# Designing an antibody Fv against a VapC family toxin

The target is a VapC family toxin from a type II toxin-antitoxin system of a Deltaproteobacteria bacterium. The site is rich in arginine and brings together the N-terminal segment, the C-terminal strand and neighbouring helices and loops.

Target sequence: MDRRVTSRWLFDTSVYVAVLRDEAFAREFRPRYLRDIPHTHFSSVVAQELLAGARTPRHERQAGALYEPFERARRFVTPSHRVWKETGTLLAALARKQPRLRSKLARGFLNDVLIALSARGIGAAVVTRNGEDFRLIQQFRTFGLDVI

Starting Fv: VH: DVQLQESGPSLVKPSQTLSLTCSVTGDSILNFFWSWIRKFPGNRLEYMGYVSFSGSAIYNPSLKSRISITRDTSKNQYYLDLNSVTTEDTATYYCANMDKDYWGQGTLVTVSA VL: DIVLTQSPATLSVTPGNSVSLSCRASQSVGDFLHWYQQKSHESPRLLIKFASESASGIPSRFSGSGSGTDFTLSINSVETEDFGMYFCQQDDSYPVTFGGGTKLEIK

This is the structural model for those sequences.
Amino acid sequence: MDRRVTSRWLFDTSVYVAVLRDEAFAREFRPRYLRDIPHTHFSSVVAQELLAGARTPRHERQAGALYEPFERARRFVTPSHRVWKETGTLLAALARKQPRLRSKLARGFLNDVLIALSARGIGAAVVTRNGEDFRLIQQFRTFGLDVI
Amino acid sequence: DVQLQESGPSLVKPSQTLSLTCSVTGDSILNFFWSWIRKFPGNRLEYMGYVSFSGSAIYNPSLKSRISITRDTSKNQYYLDLNSVTTEDTATYYCANMDKDYWGQGTLVTVSA
Amino acid sequence: DIVLTQSPATLSVTPGNSVSLSCRASQSVGDFLHWYQQKSHESPRLLIKFASESASGIPSRFSGSGSGTDFTLSINSVETEDFGMYFCQQDDSYPVTFGGGTKLEIK
């Protein structure tokens, strides 16, 4: 996979949650989604976050409807051993550089790092509604980031 | 074939804003990340920043507060604004997509009283 | 910022001979190190990506090696069209940085 071609997309959980929960956003985002879906990958980290947040069988079916097509198309991205190692190194470096952020690093930030470094590994751009966490990751490693 | 072309003034006075346009043909600026790079006298290259598909930007920290990179999707153009220039900003300015290795020809901007 | 130090600053060579250009990073960049050529009055051109991968359309006499902090661009049997500036560039972390360049000139 050519890591310098950034015409691939990896949407984070915030985008999919907004699609499921915000009708106006879903309507406005639909043209982009349909245009970009042939080049979009789905993160296994995002899938587990969507499933973990599912409170009902209906929520589970909604999550499945989002990620199952990517499983069938073999466009699922799972953090590699290298990505896991780099995630650990990055979290340690950030904790040393900005100790005030240590509690933030212990909660959900791990998943954002895994998503970012997975995207970096395949030359995909991360698309997110939450730019703050991803811009913090960018202080340590480059990756394509589109904040919507 | 994709072409990038820089346009704008070749001479800017100190303290003014340097404004450049990159016109892109053969590809949509909505598909990629679009950068500005400059080369100083003496062949030193500096990455200035990029603008993303949705219009968000990343800037070299050395230029923060002075730099703005924006886009106009209807014209398929993106822009550089560099405020409060000094003679140290004299350089050849390139627009580029570094992932695809697309570069403009470069435009020399001289900052001089 | 990651500093890329290129050496030598100028390299004089007779066409037909082979040369090696050095790039050293102030901290590890993994393999996120790329090489550009820029001839007089031209835009930069990507030669090598990710330390050792040839860019599209680049002659096989150009090759790259290294990882981490020490990188080499090799040009076997230099041709007259190869004279110009050579830059290494890293995009392992922001800001993206370039080396100071090596000028390849006719001896």

Binder residues are marked HC (heavy chain) or LC (light chain), and unmarked residues belong to the target. Numbering runs sequentially along each chain. Every structure here is computed, and every outcome comes from comparing predictions, with nothing measured. Each variant is compared with the best design so far, called the reference.

## Alanine in place of HC Ser52

Alanine in place of HC Ser52 is predicted to leave the Fv binding far less tightly. This CDR-H2 serine sits against Asp146 and hydrogen bonds to it, whereas the alanine variant cannot be placed reliably on the target. The hydroxyl probably helps fix the loop to the C-terminal strand. The starting design remains the reference.

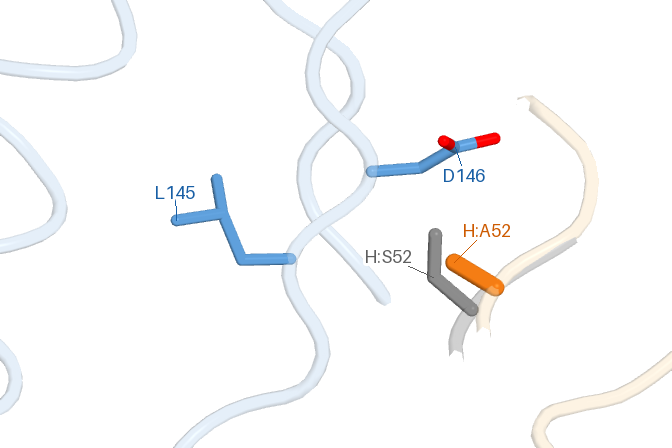
Alanine (orange) in place of HC Ser52 (gray), with target Leu145 and Asp146 in blue. The close-ups each come from a single predicted structure, whose polar contacts are dashed; some don't hold up in repeat predictions, and the text doesn't count them.

## Leucine in place of HC Phe53

Next comes leucine in place of HC Phe53, and predicted binding improves. The phenylalanine only grazes Trp9, Arg32 and Asp146, while leucine settles against Trp9 and Asp146. The HC Ala57 backbone also gains a hydrogen bond to Arg135. A smaller hydrophobic side chain seems to fit better here, and this variant becomes the reference.

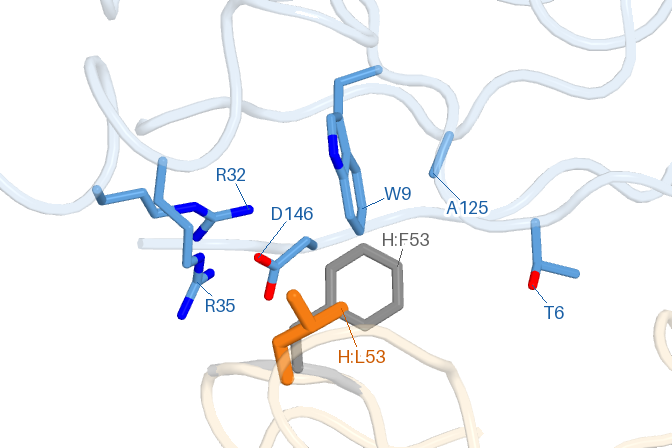
Leucine in place of HC Phe53, near target Trp9, Arg32 and Asp146.

## Glutamine in place of HC Ser56

With glutamine in place of HC Ser56, computed affinity roughly holds. The serine lies loosely beside Arg135 and the C-terminal strand. Glutamine reaches Val147, but the HC Ala57 bond to Arg135 disappears, so gain and loss may cancel. Serine stays.

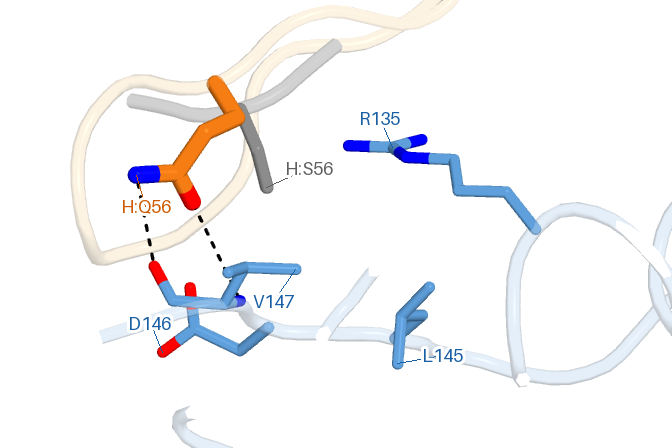
Glutamine in place of HC Ser56, near target Arg135 and Val147.

## Lysine in place of HC Ser54, phenylalanine in place of LC Tyr94

This variant has lysine in place of HC Ser54 and phenylalanine in place of LC Tyr94; predicted affinity falls far below the reference. The serine hydrogen bonds to Asp146, and the tyrosine rests on Gln138 and Thr142 while bonding to the Phe143 backbone. Both hydroxyls go, and no dependable pose emerges. Lysine also brings bulk and positive charge near Arg32, but the two effects cannot be separated here. Neither substitution is kept.

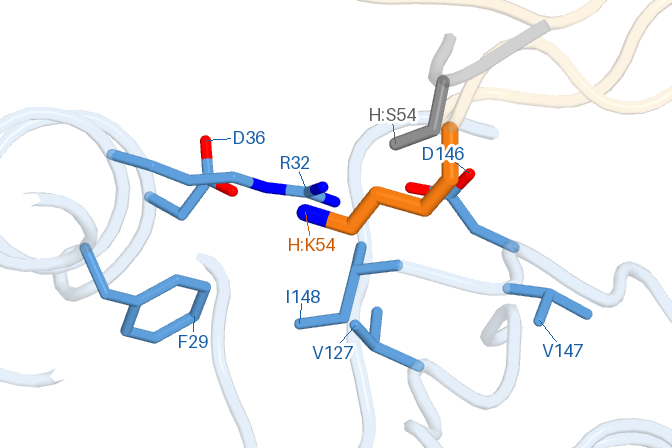
Lysine in place of HC Ser54, overlaid on the reference pose near target Arg32, Asp146 and Ile148.

## Tryptophan in place of LC Phe32

In the calculations, tryptophan in place of LC Phe32 is predicted to strengthen binding. Phenylalanine at this CDR-L1 position lies against Arg120, and tryptophan reaches Arg3 as well, plausibly because a broad, electron-rich ring suits arginine's flat, positive end. HC Asp99 gains contacts with Arg4 and Val5, although LC Glu53 loses its salt bridge to Arg3. Tryptophan is carried forward.

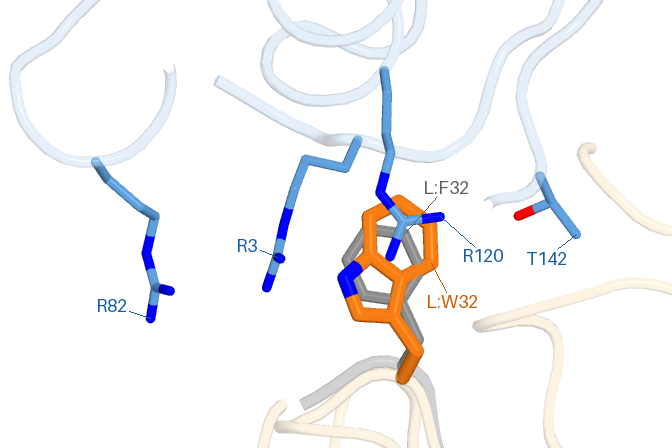
Tryptophan in place of LC Phe32, near target Arg3, Arg82 and Arg120.

## Aspartate in place of HC Phe32, alanine in place of HC Ser52

Aspartate in place of HC Phe32, together with alanine in place of HC Ser52, is expected to leave binding much weaker. The phenylalanine only brushes Thr6, while the serine bonds to Asp146, and the variant has no trustworthy pose. The alanine already did this on its own, so we learn little about the aspartate. The reference stands.

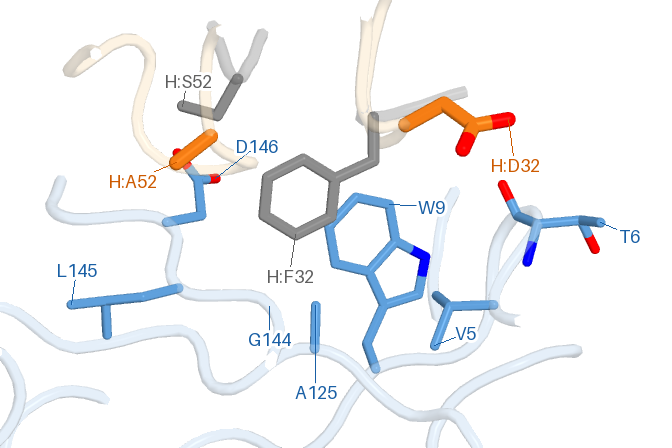
Aspartate in place of HC Phe32 and alanine in place of HC Ser52, overlaid on the reference pose near target Thr6 and Asp146.

## Glutamate in place of LC Trp32, glutamine in place of LC Phe50

Here the substitutions are glutamate in place of LC Trp32 and glutamine in place of LC Phe50, and modelled binding worsens sharply. The tryptophan lies against Arg3 and Arg120, and the phenylalanine against Arg3 and Arg4. Without them the Fv's placement is uncertain, suggesting that flexible polar side chains cannot stand in for at least one of these rings. Both aromatics stay.

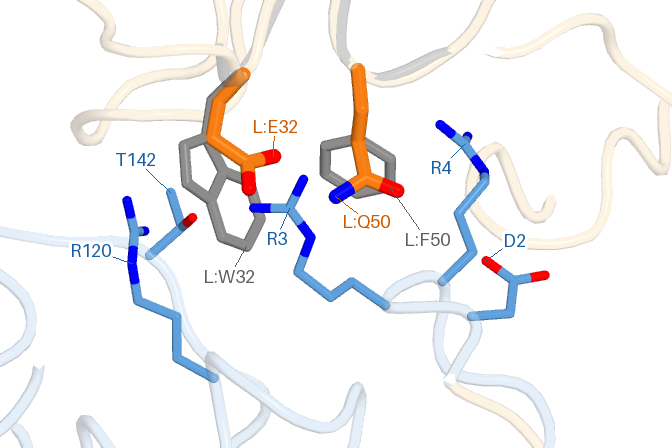
Glutamate in place of LC Trp32 and glutamine in place of LC Phe50, overlaid on the reference pose near target Arg3, Arg4 and Arg120.

## Glutamine in place of LC Tyr94

As a result of glutamine in place of LC Tyr94, predicted affinity drops steeply. Glutamine still touches Gln138 and Thr142 but loses the bond to the Phe143 backbone, and HC Asp99 loses its backbone bond to Arg4. New contacts elsewhere with Arg135, Phe140 and Arg141 do not compensate. The ring's shape and rigidity may matter as much as its hydroxyl, or more. Tyrosine is retained.

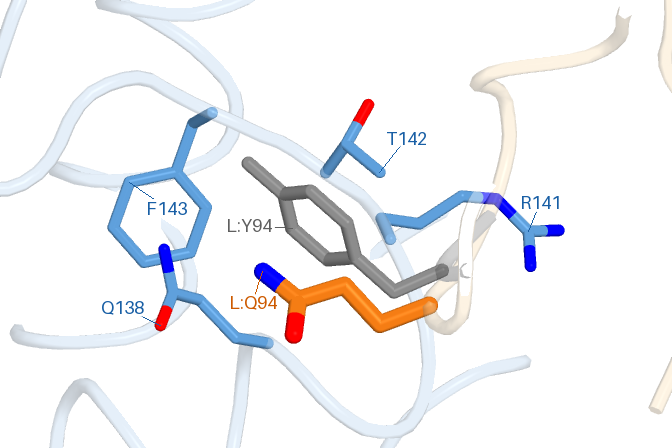
Glutamine in place of LC Tyr94, near target Gln138, Thr142 and Phe143.

## Tyrosine in place of LC Asp31

The variant carries tyrosine in place of LC Asp31; computed affinity is far lower than the reference's. Aspartate forms a salt bridge with Arg3, whereas tyrosine finds no lasting partner. The Fv shifts, separating HC Ser54 from Arg32 and HC Asp99 from Arg4. The bulky ring could be responsible as easily as the missing charge. The substitution is dropped.

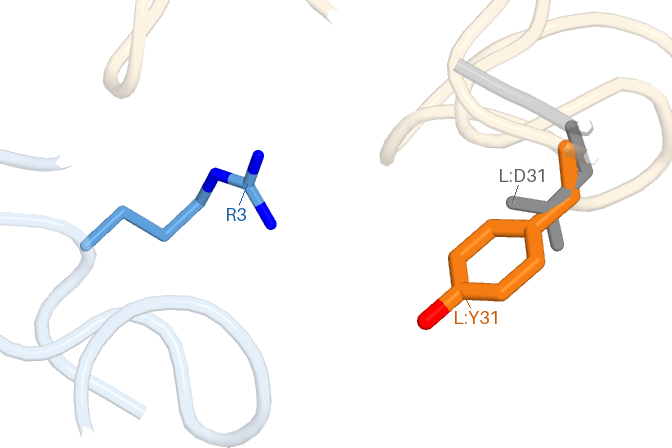
Tyrosine in place of LC Asp31, with target Arg3.

## Proline in place of HC Leu53, isoleucine in place of LC Ser93

Proline in place of HC Leu53, with isoleucine in place of LC Ser93, is predicted to strengthen binding. In the current reference, leucine contacts Trp9 and Arg32; proline contacts Trp9 and Asp146 and may stiffen CDR-H2. The isoleucine, like the serine before it, only skims the loop around Arg141. HC Asp99 trades its Val5 contact and backbone bond to Arg4 for contacts with Thr6. Neither substitution can be credited alone, and both enter the reference.

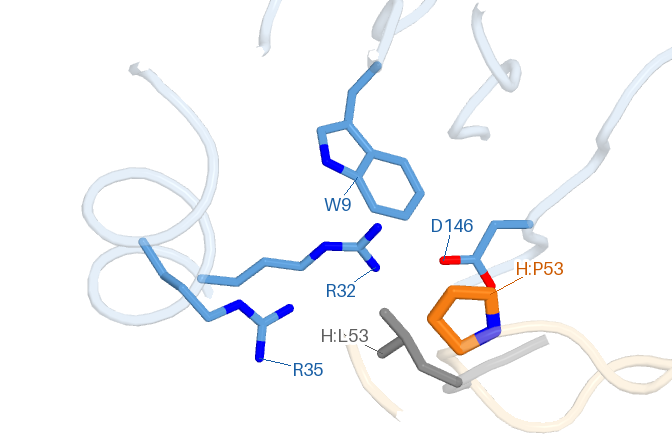
Proline in place of HC Leu53, near target Trp9, Arg32 and Asp146.

## Alanine in place of HC Tyr50

Alanine in place of HC Tyr50 leaves the modelled Fv binding far less tightly. Tyrosine hydrogen bonds to Gln138, while alanine makes no stable contact and the Fv adopts a different pose. Removing so much side chain may leave this part of the binding surface unsupported. The reference is unchanged.

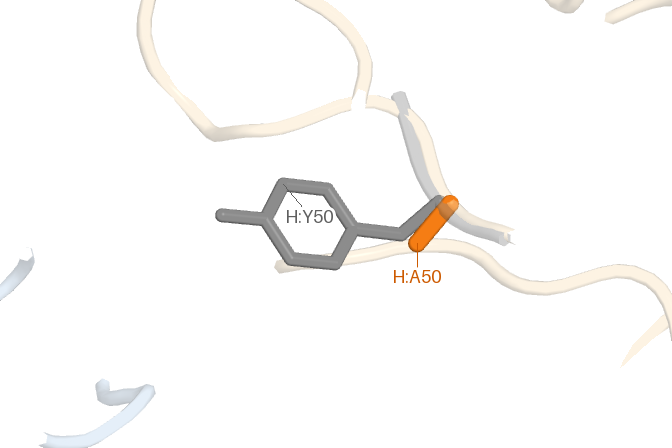
Alanine in place of HC Tyr50, with the earlier binder overlaid on the variant's pose.

## Isoleucine in place of HC Tyr50

Now take isoleucine in place of HC Tyr50: predicted binding roughly holds. Isoleucine also gives up the Gln138 bond without finding a steady partner, and contacts elsewhere with Val147, Thr6 and Arg4 lapse. Target contacts therefore do not explain the difference from alanine, and hydrophobic bulk within the Fv is a reasonable guess. With no clear gain, tyrosine stays.

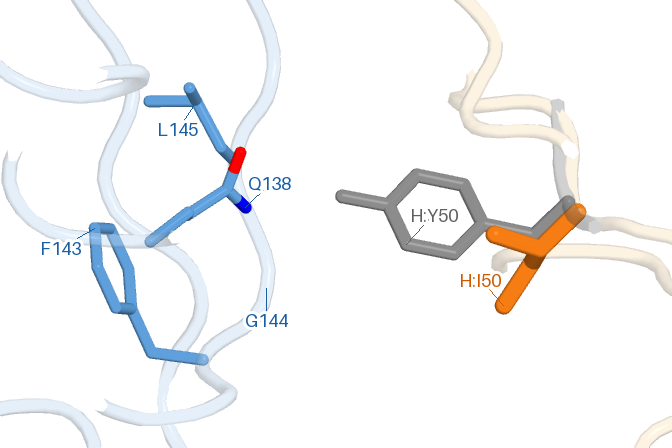
Isoleucine in place of HC Tyr50, with target Gln138, Phe143 and Leu145.

## Alanine in place of LC Asp92

With alanine in place of LC Asp92, expected affinity decreases greatly. This CDR-L3 position keeps its backbone hydrogen bonds to Arg120 and Thr142 but loses its salt bridges to Arg120 and Arg141, which points to the carboxylate as important. LC Tyr94 also loses its bond to Phe143, and LC Lys49 its contact with Arg4. Aspartate is kept.

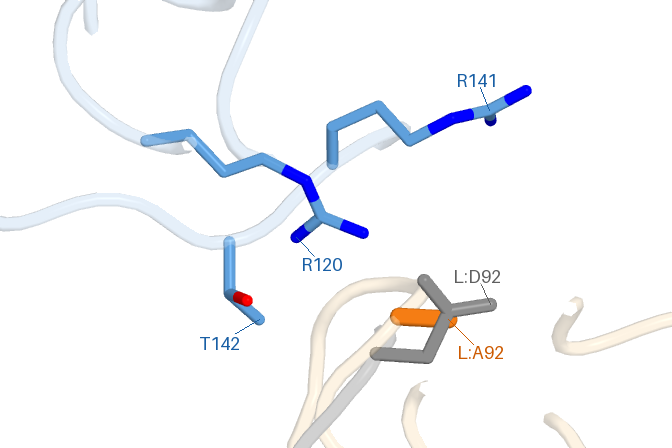
Alanine in place of LC Asp92, near target Arg120, Arg141 and Thr142.

## Glutamate in place of LC Trp32

This variant has only glutamate in place of LC Trp32; predicted affinity is far below the reference. The ring that lay against Arg3 and Arg120 is gone, and no convincing pose is found even with LC Phe50 intact. An acid looks attractive beside arginines, but this spot apparently needs an aromatic face. Tryptophan remains.

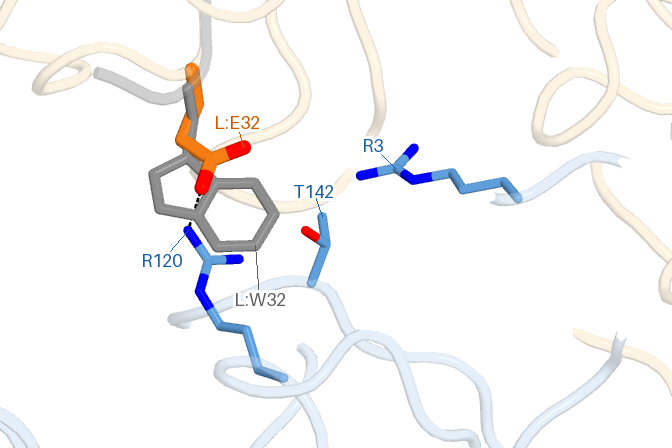
Glutamate in place of LC Trp32, with target Arg3, Arg120 and Thr142.

## Leucine in place of HC Phe33, serine in place of LC Asp91

Leucine in place of HC Phe33, combined with serine in place of LC Asp91, is computed to strengthen binding. The phenylalanine contacts Ala125, Gly144 and Leu145, and leucine keeps only Gly144. Serine preserves the aspartate's backbone bond to Thr142. HC Asn31 and HC Phe32 now engage Arg8, while HC Met98 loses its bond to Arg4 and HC Asp99 leaves Thr6. The new hold on Arg8 may outweigh these losses, though neither substitution is tested alone. Both are carried forward.

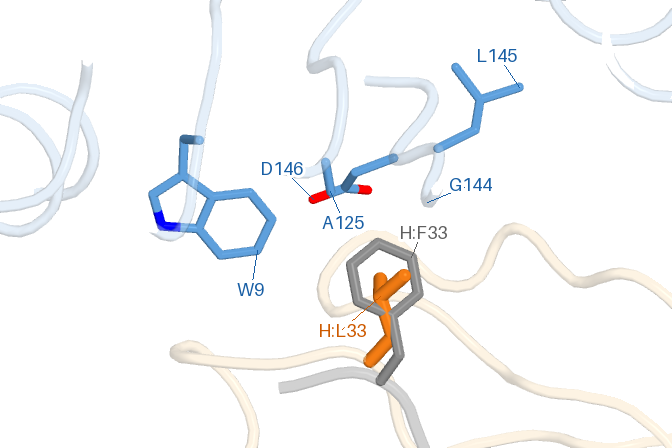
Leucine in place of HC Phe33, near target Ala125, Gly144 and Leu145.

## Asparagine in place of LC Asp31, phenylalanine in place of LC Tyr94

Asparagine in place of LC Asp31 and phenylalanine in place of LC Tyr94 are predicted to leave binding about as tight. Arg3 loses its salt bridges to LC Asp31 and LC Glu53. Phenylalanine lacks the Phe143 bond and sits only loosely by Gln138 and Thr142. Set beside the earlier tyrosine and glutamine substitutions at these positions, this suggests that size and shape matter more than those polar bonds. It also makes lysine in place of HC Ser54 the likelier cause of that earlier pair's decline. Neither substitution is adopted.

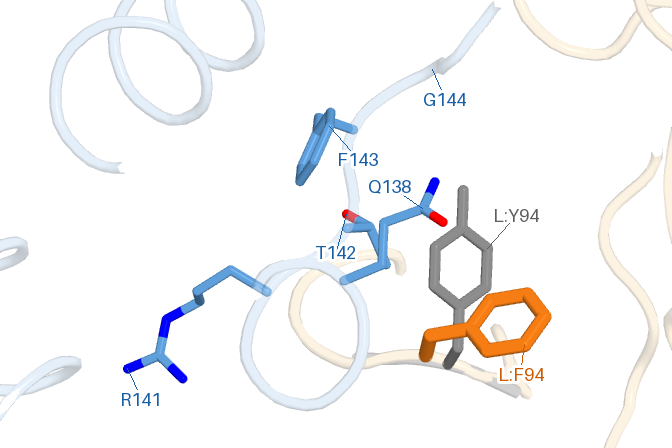
Phenylalanine in place of LC Tyr94, near target Gln138, Thr142 and Phe143.

## What this target wants from a binder

The best design has leucine in place of HC Phe33, proline in place of HC Phe53, tryptophan in place of LC Phe32, serine in place of LC Asp91 and isoleucine in place of LC Ser93. It is predicted to bind far better than the starting Fv, with a confidently modelled interface.

Final Fv: VH: DVQLQESGPSLVKPSQTLSLTCSVTGDSILNFLWSWIRKFPGNRLEYMGYVSPSGSAIYNPSLKSRISITRDTSKNQYYLDLNSVTTEDTATYYCANMDKDYWGQGTLVTVSA VL: DIVLTQSPATLSVTPGNSVSLSCRASQSVGDWLHWYQQKSHESPRLLIKFASESASGIPSRFSGSGSGTDFTLSINSVETEDFGMYFCQQSDIYPVTFGGGTKLEIK

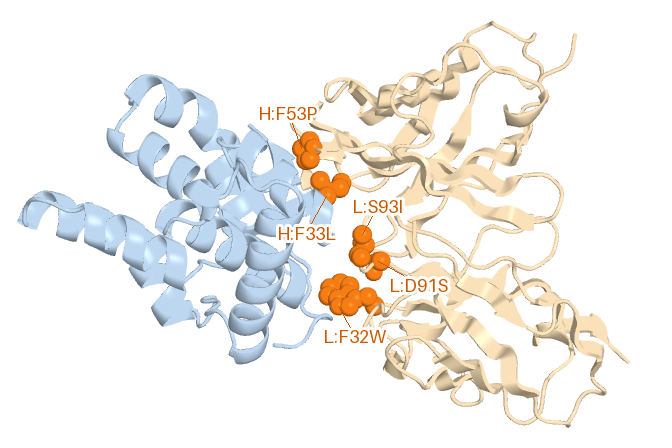
The final complex, with the target in pale blue, the binder in pale orange and side chains that differ from the start as orange spheres.

Along the target's C-terminal strand, the predictions favor small hydroxyl side chains, HC Ser52 and probably HC Ser54, bonding to Asp146. Beside Trp9 they favor a compact nonpolar residue at HC 53. HC 50 appears to need bulk, from tyrosine or isoleucine.

Around the arginines, they favor a broad aromatic at LC 32 against Arg120 and an acid at LC 92 bridging Arg120 and Arg141. LC 94 does best with a ring near Gln138 and Thr142, and LC 31 with a small polar side chain. HC Leu33 with LC Ser91, and HC Pro53 with LC Ile93, are supported only as pairs.

The predictions argue against alanine at HC 50, HC 52 or LC 92, against a bulky ring at LC 31, and against trading the aromatics at LC 32 or LC 94 for flexible polar side chains, even when the charge looks complementary.